Biochemist: The target is a Sel1 repeat family protein from Plectus sambesii: MYGMGKGVPQSDEEAVKWSRKAAEQGYAEAQFIMGMMYQEGKGVPQSDEEAVKWYKKAAGQGLAEAQANLGVMYQNGQGVPRSDEEAVKWYKKAAGQGLAEAQAYLALINMEKPGDQ

The starting design is an 86-residue minibinder: SSRRYETLEEAVEALEEVAERLEAARGDRRRRRELIEELLEIVEQFGRLLERSGRSRDVAEGLEILIDAGDERAIRTFLRLWRRRQ

Modelled complex:
């Protein structure tokens, strides 16, 4: 139990508070974490729109994982209008940094055509 | 003898099921290794089914890389993206 002055729970809300401070100072990994917390509703009400805002900041700073997640958001239309074109642009940036999931997602979206029966 | 899948959908359903078990087996190295081996067998059949339908095996190769890495989150994301394109 916290003692003097109030309990400060070890909780998702407390983690968000500290992650947000770092994210607002421009740390890309913290911005990526904020995006994930909003996407999953951990410590904040779930919001794809907020997740995209944070992913864009981290991806704009070149964080490959954020670039890949942003691509997925565009491909699914989560928090942004659906756009395979935007998804490919972000996947290429992440894949260009060697991120395996971005390479895999790019291969999937680049299929020549649906099955030929 | 290994289970045989007749359609892409059957293989994808199996991949999803085993990937879910892989996620649940976090911290159990032996169980995860067994599940990864199972996923690799399924993805090989998935690749053969793709070829029979005139599609590129590149999709199956991409998924195989994620399976080898044991990255169940990326595997499940990949399969969800696959389903949306069908």
């Amino acid at each position: 139990m916290y003692g003097m002055g109030k309990g400060v729970p070890q909780s998702d809300e407390e983690a968000v508070k500290w992650s947000r401070k770092a994210a607002e100072q421009g740390y890309a990994e913290a911005q990526f974490i904020m995006g994930m917390m909003y996407q999953e509703g951990k410590g904040v009400p779930q919001s794809d729109e907020e997740a995209v805002k944070w992913y864009k900041k981290a991806a704009g700073q070149g964080l490959a994982e954020a670039q890949a997640n942003l691509g997925v958001m565009y491909q699914n239309g989560q928090g942004v209008p659906r756009s395979d074109e935007e998804a490919v642009k972000w996947y290429k940036k992440a894949a260009g940094q060697g991120l395996a999931e971005a390479q895999a997602y790019l291969a999937l979206i680049n299929m020549e055509k649906p099955g030929d029966q | 003898s290994s289970r045989r899948y007749e359609t892409l959908e059957e293989a994808v359903e199996a991949l999803e099921e085993v990937a879910e078990r892989l996620e649940a087996a976090r911290g159990d190295r032996r169980r995860r290794r067994e599940l990864i081996e199972e996923l690799l067998e399924i993805v090989e059949q998935f690749g053969r089914l793709l070829e029979r339908s005139g599609r590129s095996r590149d999709v199956a190769e991409g998924l195989e890389i994620l399976i080898d890495a044991g990255d169940e989150r990326a595997i499940r994301t990949f399969l969800r993206l696959w389903r949306r394109r069908q």

Where do they meet?

Structural biologist: The binder's helices 3 and 4 lie against a largely helical surface that includes the target's V72, A100, A104, Y105, L108 and M111, bordered by polar residues such as N76, D84 and E101. All structures and binding changes here are computed, not measured.

Biochemist: What does G62A, in the binder's helix 3, do?

Structural biologist: It scores far above the starting design. Glycine only grazes the target's A104, whereas alanine rests against it, and binder D58 gains contact with target M111. The methyl probably fills a small gap and steadies the helix. This candidate becomes the current lead.

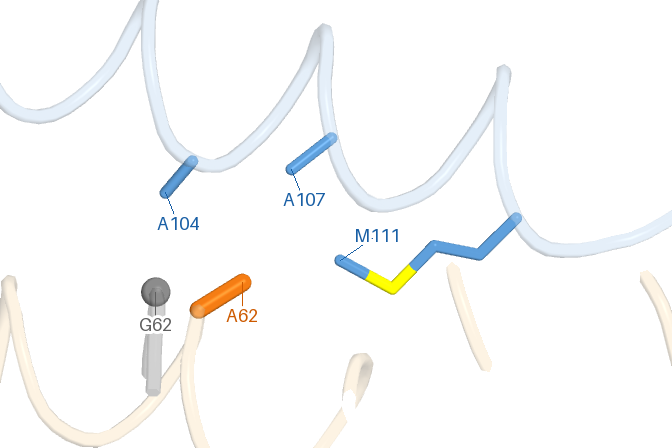
G62A near target A104, A107 and M111, with the old side chain gray, the new one orange and target residues blue. These views use one predicted model apiece and draw its polar contacts as dashes; a bond that most other predictions lack is treated as absent in the text.

Biochemist: And L66I, a turn further along?

Structural biologist: That ranks lower than the current lead. Leucine reaches the target's A100, E101 and A104. Isoleucine loses A100, although binder I65 picks it up. Branching nearer the backbone may fit this surface less well, so leucine stays.

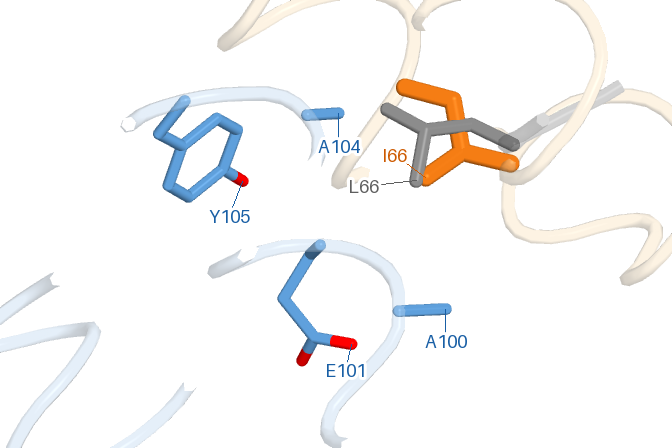
L66I with target A100, E101, A104 and Y105.

Biochemist: How about D58N, in the same helix?

Structural biologist: It is predicted to weaken binding greatly. Both aspartate and asparagine lie against the target's M111, so the contacts don't explain the cost of removing the charge. We keep D58.

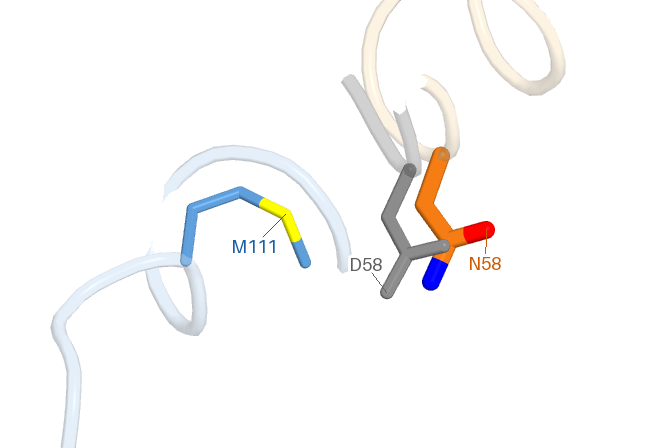
D58N beside target M111.

Biochemist: What happens with W82Y, in helix 4?

Structural biologist: The candidate scores above the current lead and replaces it. Tryptophan touches the target's L108, while tyrosine reaches both L108 and M111. Binder R55 also takes over from D58 against M111. The smaller ring may settle more easily between these hydrophobic side chains.

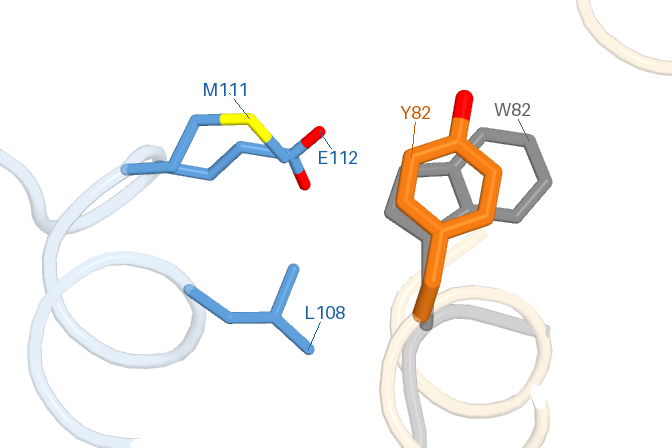
W82Y with target L108, M111 and E112.

Biochemist: Back in helix 3, what about I67V?

Structural biologist: It ranks about level with the current lead. Neither side chain makes lasting contact with the target, which may be why losing a carbon matters little. The mutation isn't carried forward.

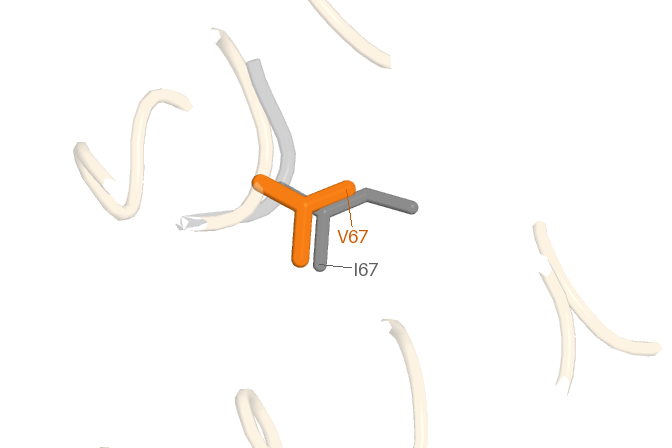
I67V, with no target residue close enough to be drawn.

Biochemist: And its neighbor, D68P?

Structural biologist: That scores far below, and the complex can't be modelled with confidence. D68 has no steady contact to lose, so the effect may run through the backbone: proline lacks an amide hydrogen and could disturb helix 3 near its end. The current lead stands.

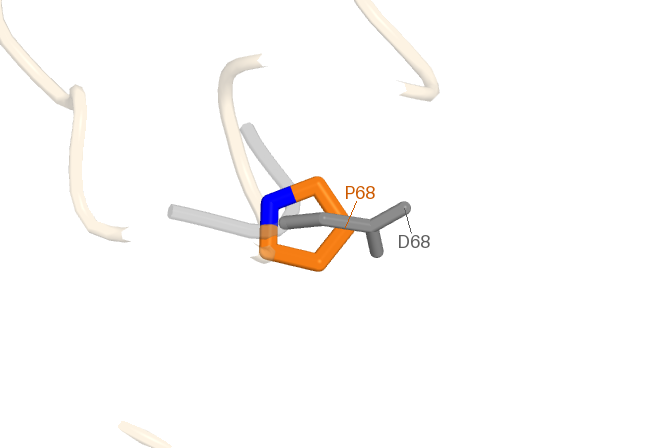
D68P, laid onto the earlier design's pose, with no target residue close enough to be drawn.

Biochemist: How does T77I fare, in helix 4?

Structural biologist: It ranks much lower. Threonine sits against the target's V72 and Y105, but with isoleucine the binder finds no reliable placement. The larger side chain may crowd that spot, so threonine stays.

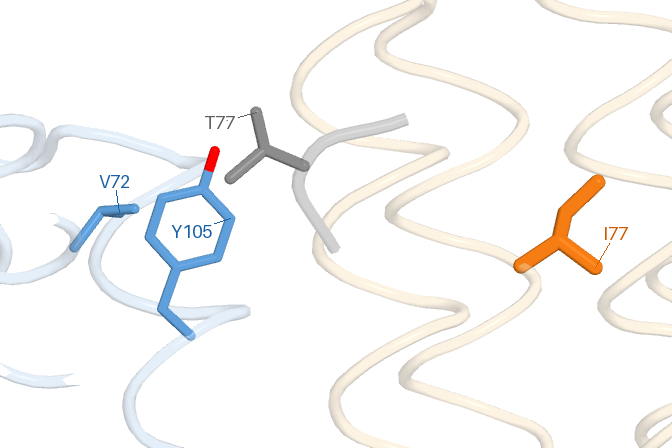
T77I, laid onto the earlier design's pose, with target V72 and Y105.

Biochemist: What about R85F, at the far end of that helix?

Structural biologist: The prediction is much weaker binding. Although close to the target's positive R82, arginine forms a salt bridge with target D84, lies along L108 and I109, and hydrogen-bonds to the I109 backbone. Phenylalanine instead touches target Q75 and E112. Its ring can't supply those polar bonds, a likely reason for the drop. Arginine is retained.

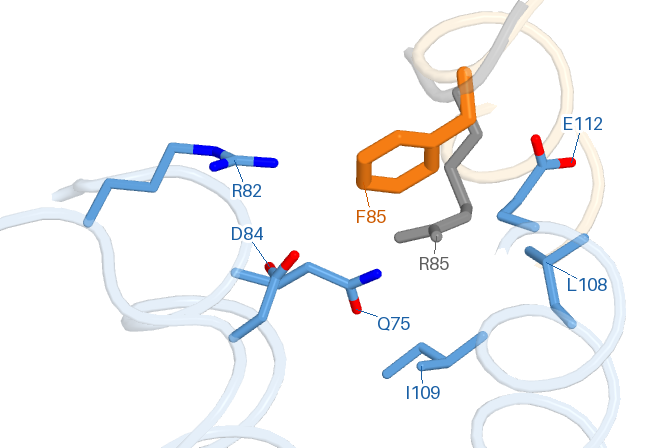
R85F with target Q75, R82, D84, L108, I109 and E112.

Biochemist: Returning to position 77, what does T77A do?

Structural biologist: It scores far below the current lead. Alanine keeps the target's Y105 but no longer reaches V72. Taken with isoleucine, this suggests a site closely matched to threonine's size, and perhaps its hydroxyl. T77 remains.

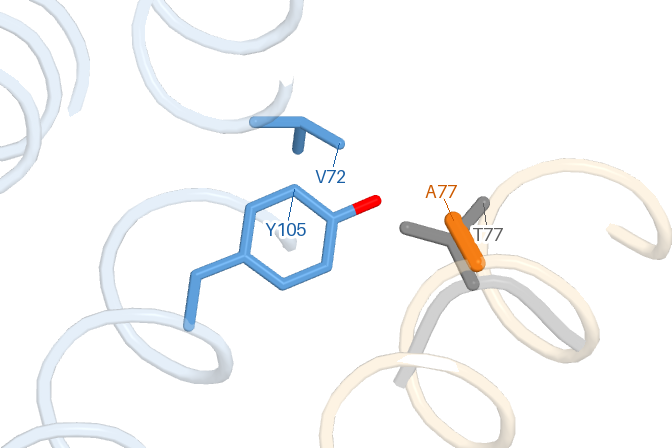
T77A with target V72 and Y105.

Biochemist: And D58N together with R73H, in helix 4?

Structural biologist: The pair ranks lower and is set aside. D58, now without a steady contact, becomes an asparagine that brushes the target's A107. R73 lightly touches target M36 and E40, and histidine loses that reach. D58N did poorly in an earlier background, but the blame here can't be divided.

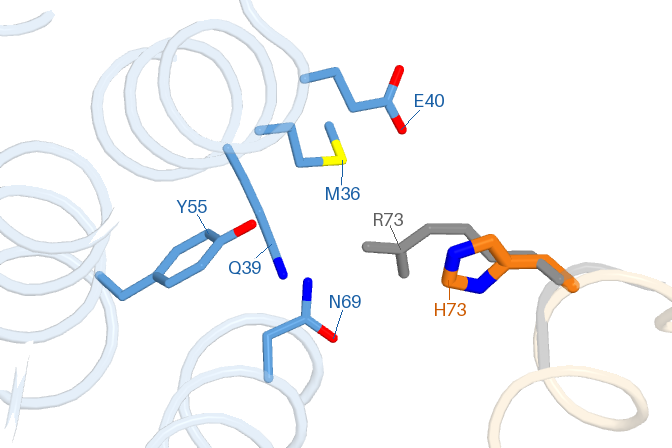
R73H with target M36, Q39, E40, Y55 and N69.

Biochemist: What about R85M?

Structural biologist: It scores far below the current lead, so R85 stays. The binder shifts, leaving methionine against the target's W18 and Y27, away from D84 and I109, and binder R55 loses target M111. Methionine is long and flexible, so arginine's charged, hydrogen-bonding tip seems to be what both replacements lack.

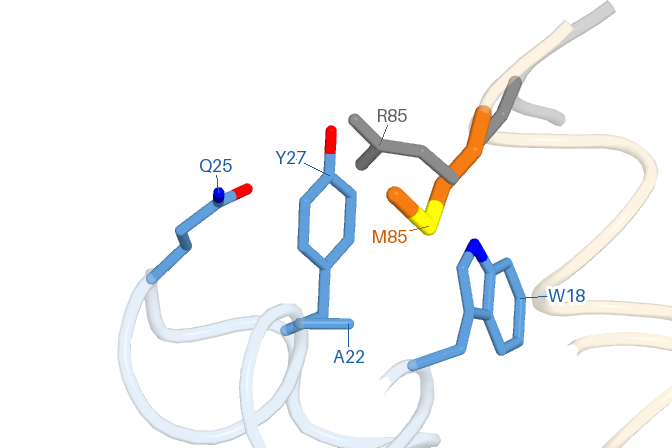
R85M with target W18, A22, Q25 and Y27, the old binder laid onto the new pose.

Biochemist: How do S1M, at the N-terminus, and I65E, in helix 3, do together?

Structural biologist: They are predicted to weaken binding, and neither is kept. Position 1 has no stable target contact either way. I65 skims the target's A100, while glutamate skims Q103 instead. Charge may be unwelcome at this edge, but neither mutation appears alone.

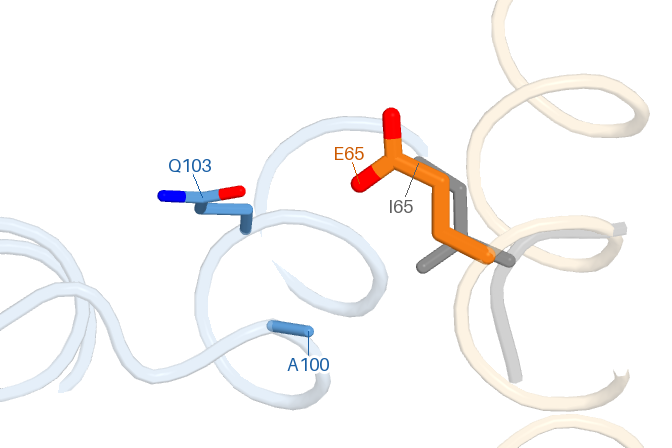
I65E with target A100 and Q103.

Biochemist: And R84Y, in helix 4?

Structural biologist: It ranks lower. Arginine leans on the target's N76, and tyrosine keeps that contact while adding target R82. The contacts don't account for the decline, but they show that touching more residues needn't help. The current lead is unchanged.

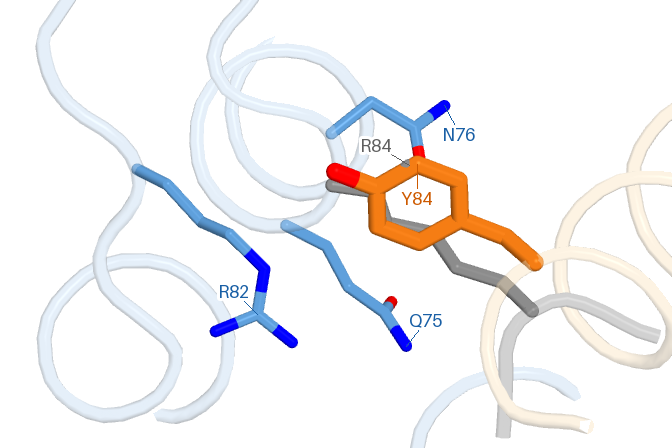
R84Y with target Q75, N76 and R82.

Biochemist: What comes of F78H, in the middle of that helix?

Structural biologist: Predicted binding weakens sharply. Phenylalanine nestles among the target's A104, Y105 and L108, whereas histidine leaves the binder's position uncertain. A smaller, polar ring probably suits this hydrophobic patch poorly, so F78 is kept.

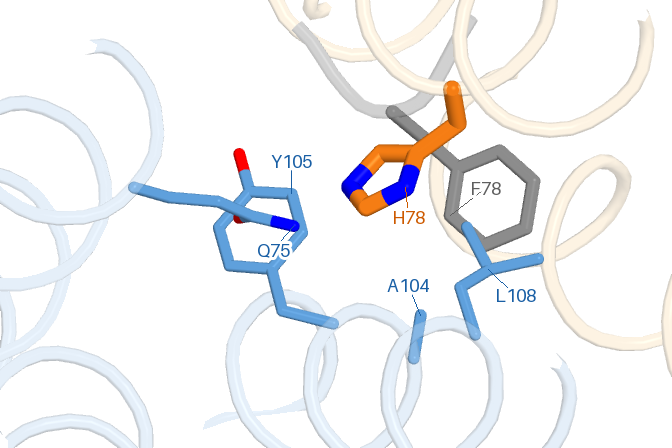
F78H with target Q75, A104, Y105 and L108.

Biochemist: What about D68P combined with A69K, in helix 3?

Structural biologist: This candidate scores above the current lead and takes its place. Position 68 still has no steady contact, but lysine reaches the target's A100, which alanine did not. Binder A74 now meets target E101 and hydrogen-bonds through its backbone to Y105, while binder V59 loses L108 and L66 loses A104. Since D68P alone fared so badly in this background, lysine evidently changes its effect, perhaps by resettling the interface. We don't know how A69K would do alone.

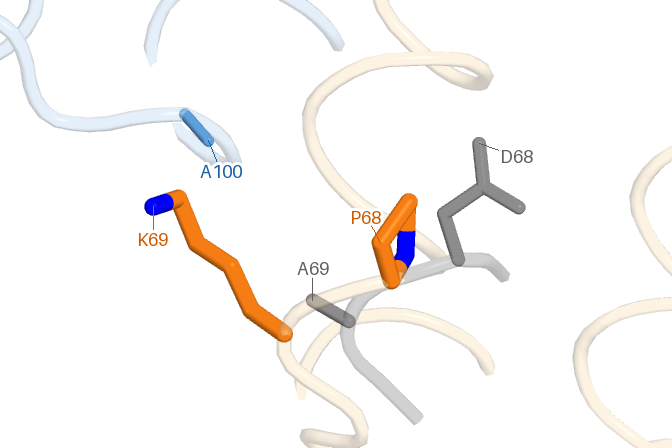
A69K and D68P with target A100.

Biochemist: And reverting two positions, with K69A and Y82W?

Structural biologist: That ranks far lower, so both reversions are dropped. Alanine loses the target's A100, and tryptophan holds M111 but loses L108. The binder shifts, bringing its A62 and L63 onto L108 and taking its L66 off A100. This fits the idea that P68 needs K69, though Y82W may contribute too.

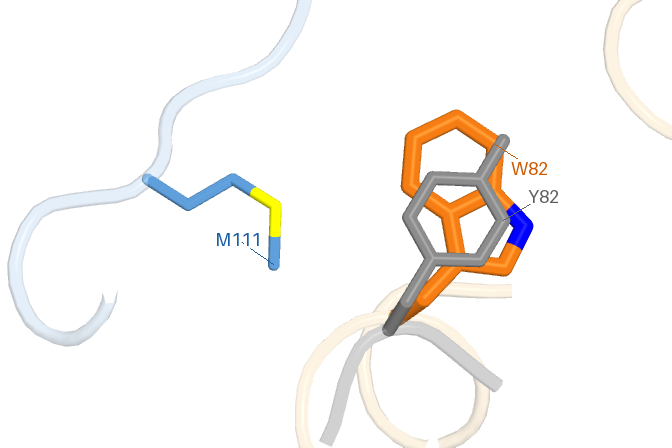
Y82W with target M111, the old binder laid onto the new pose.

Biochemist: How does L81V do, in helix 4?

Structural biologist: It scores far below the current lead. Leucine spans the target's Q75 and Y105; with valine, no trustworthy arrangement emerges. Valine is probably too short to bridge them and is less comfortable in a helix. Leucine stays.

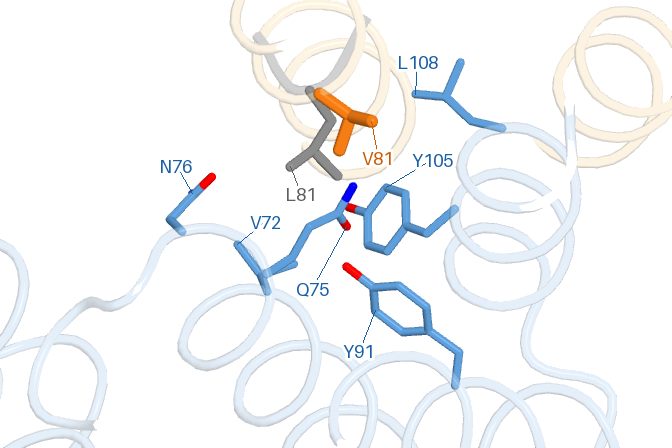
L81V, laid onto the earlier design's pose, with target V72, Q75, N76, Y91, Y105 and L108.

Biochemist: What about A62W, in helix 3?

Structural biologist: It is predicted to weaken binding substantially and isn't adopted. Alanine touches just the target's A104. Tryptophan spreads over Q103, A104 and A107, and binder L50 gains target M111. The bulky ring may prop the helices apart, where a methyl lets them sit close.

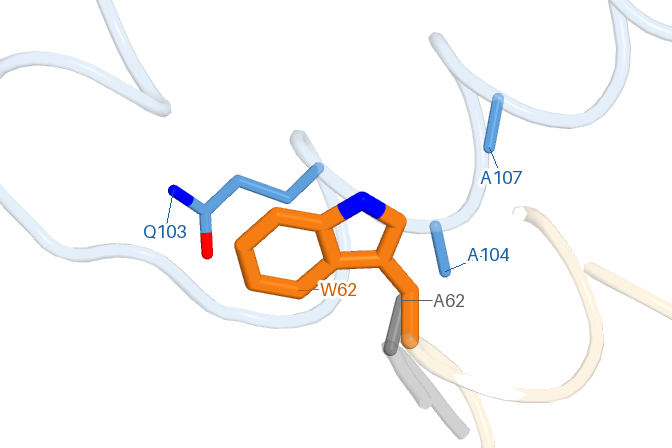
A62W with target Q103, A104 and A107.

Biochemist: And A74V, in helix 4?

Structural biologist: It ranks much lower, leaving the current lead in place. Alanine lies against the target's E101, with its backbone hydrogen-bonded to Y105. Valine loses both interactions and merely grazes Y105. The binder shifts, with its L66 and K69 leaving target A100 and its A62 and L63 moving onto L108. There seems to be no room for branching here.

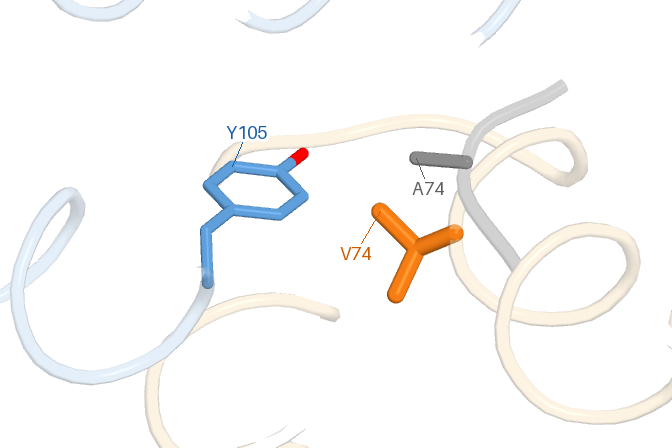
A74V with target Y105, the old binder laid onto the new pose.

Biochemist: Which design is best overall?

Structural biologist: The candidate carrying G62A, D68P, A69K and W82Y. It scores far above the start, and its interface is predicted with confidence.

Its sequence is: SSRRYETLEEAVEALEEVAERLEAARGDRRRRRELIEELLEIVEQFGRLLERSGRSRDVAEALEILIPKGDERAIRTFLRLYRRRQ

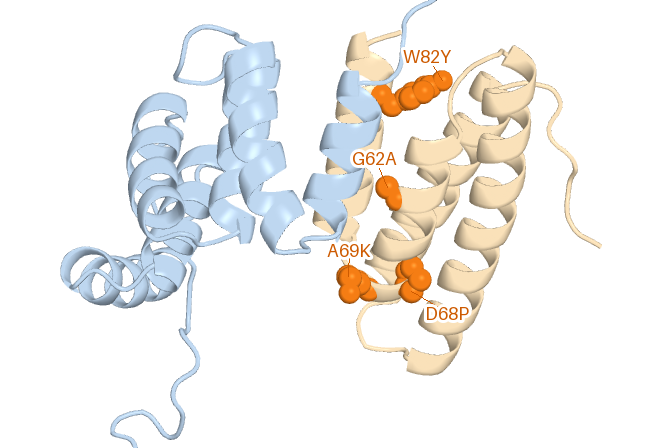
The final complex, with the target pale blue, the binder pale orange and side chains that differ from the start as orange spheres.

Biochemist: So what does this target want from a binder?

Structural biologist: The predictions favor closely fitted hydrophobic side chains over the target's A104, Y105, L108 and M111. On the binder, that means phenylalanine at 78, leucine at 81 and tyrosine at 82, with leucine at 66 against target A100 and E101. Tight spots favor small residues: alanine at 62 and 74, and threonine at 77 beside target V72.

Around the rim, they favor long, positive side chains: binder R85 pairing with target D84, R84 hydrogen-bonding to N76, and K69 against A100. Binder R73 also forms a salt bridge with target E40, though its contribution isn't isolated. Aspartate is preferred to asparagine at 58, for unclear reasons.

The predictions argue against bulk at 62 or 74, resizing 77, a polar ring at 78, early branching at 66 or 81, uncharged replacements at 84 or 85, and proline at 68 without lysine at 69.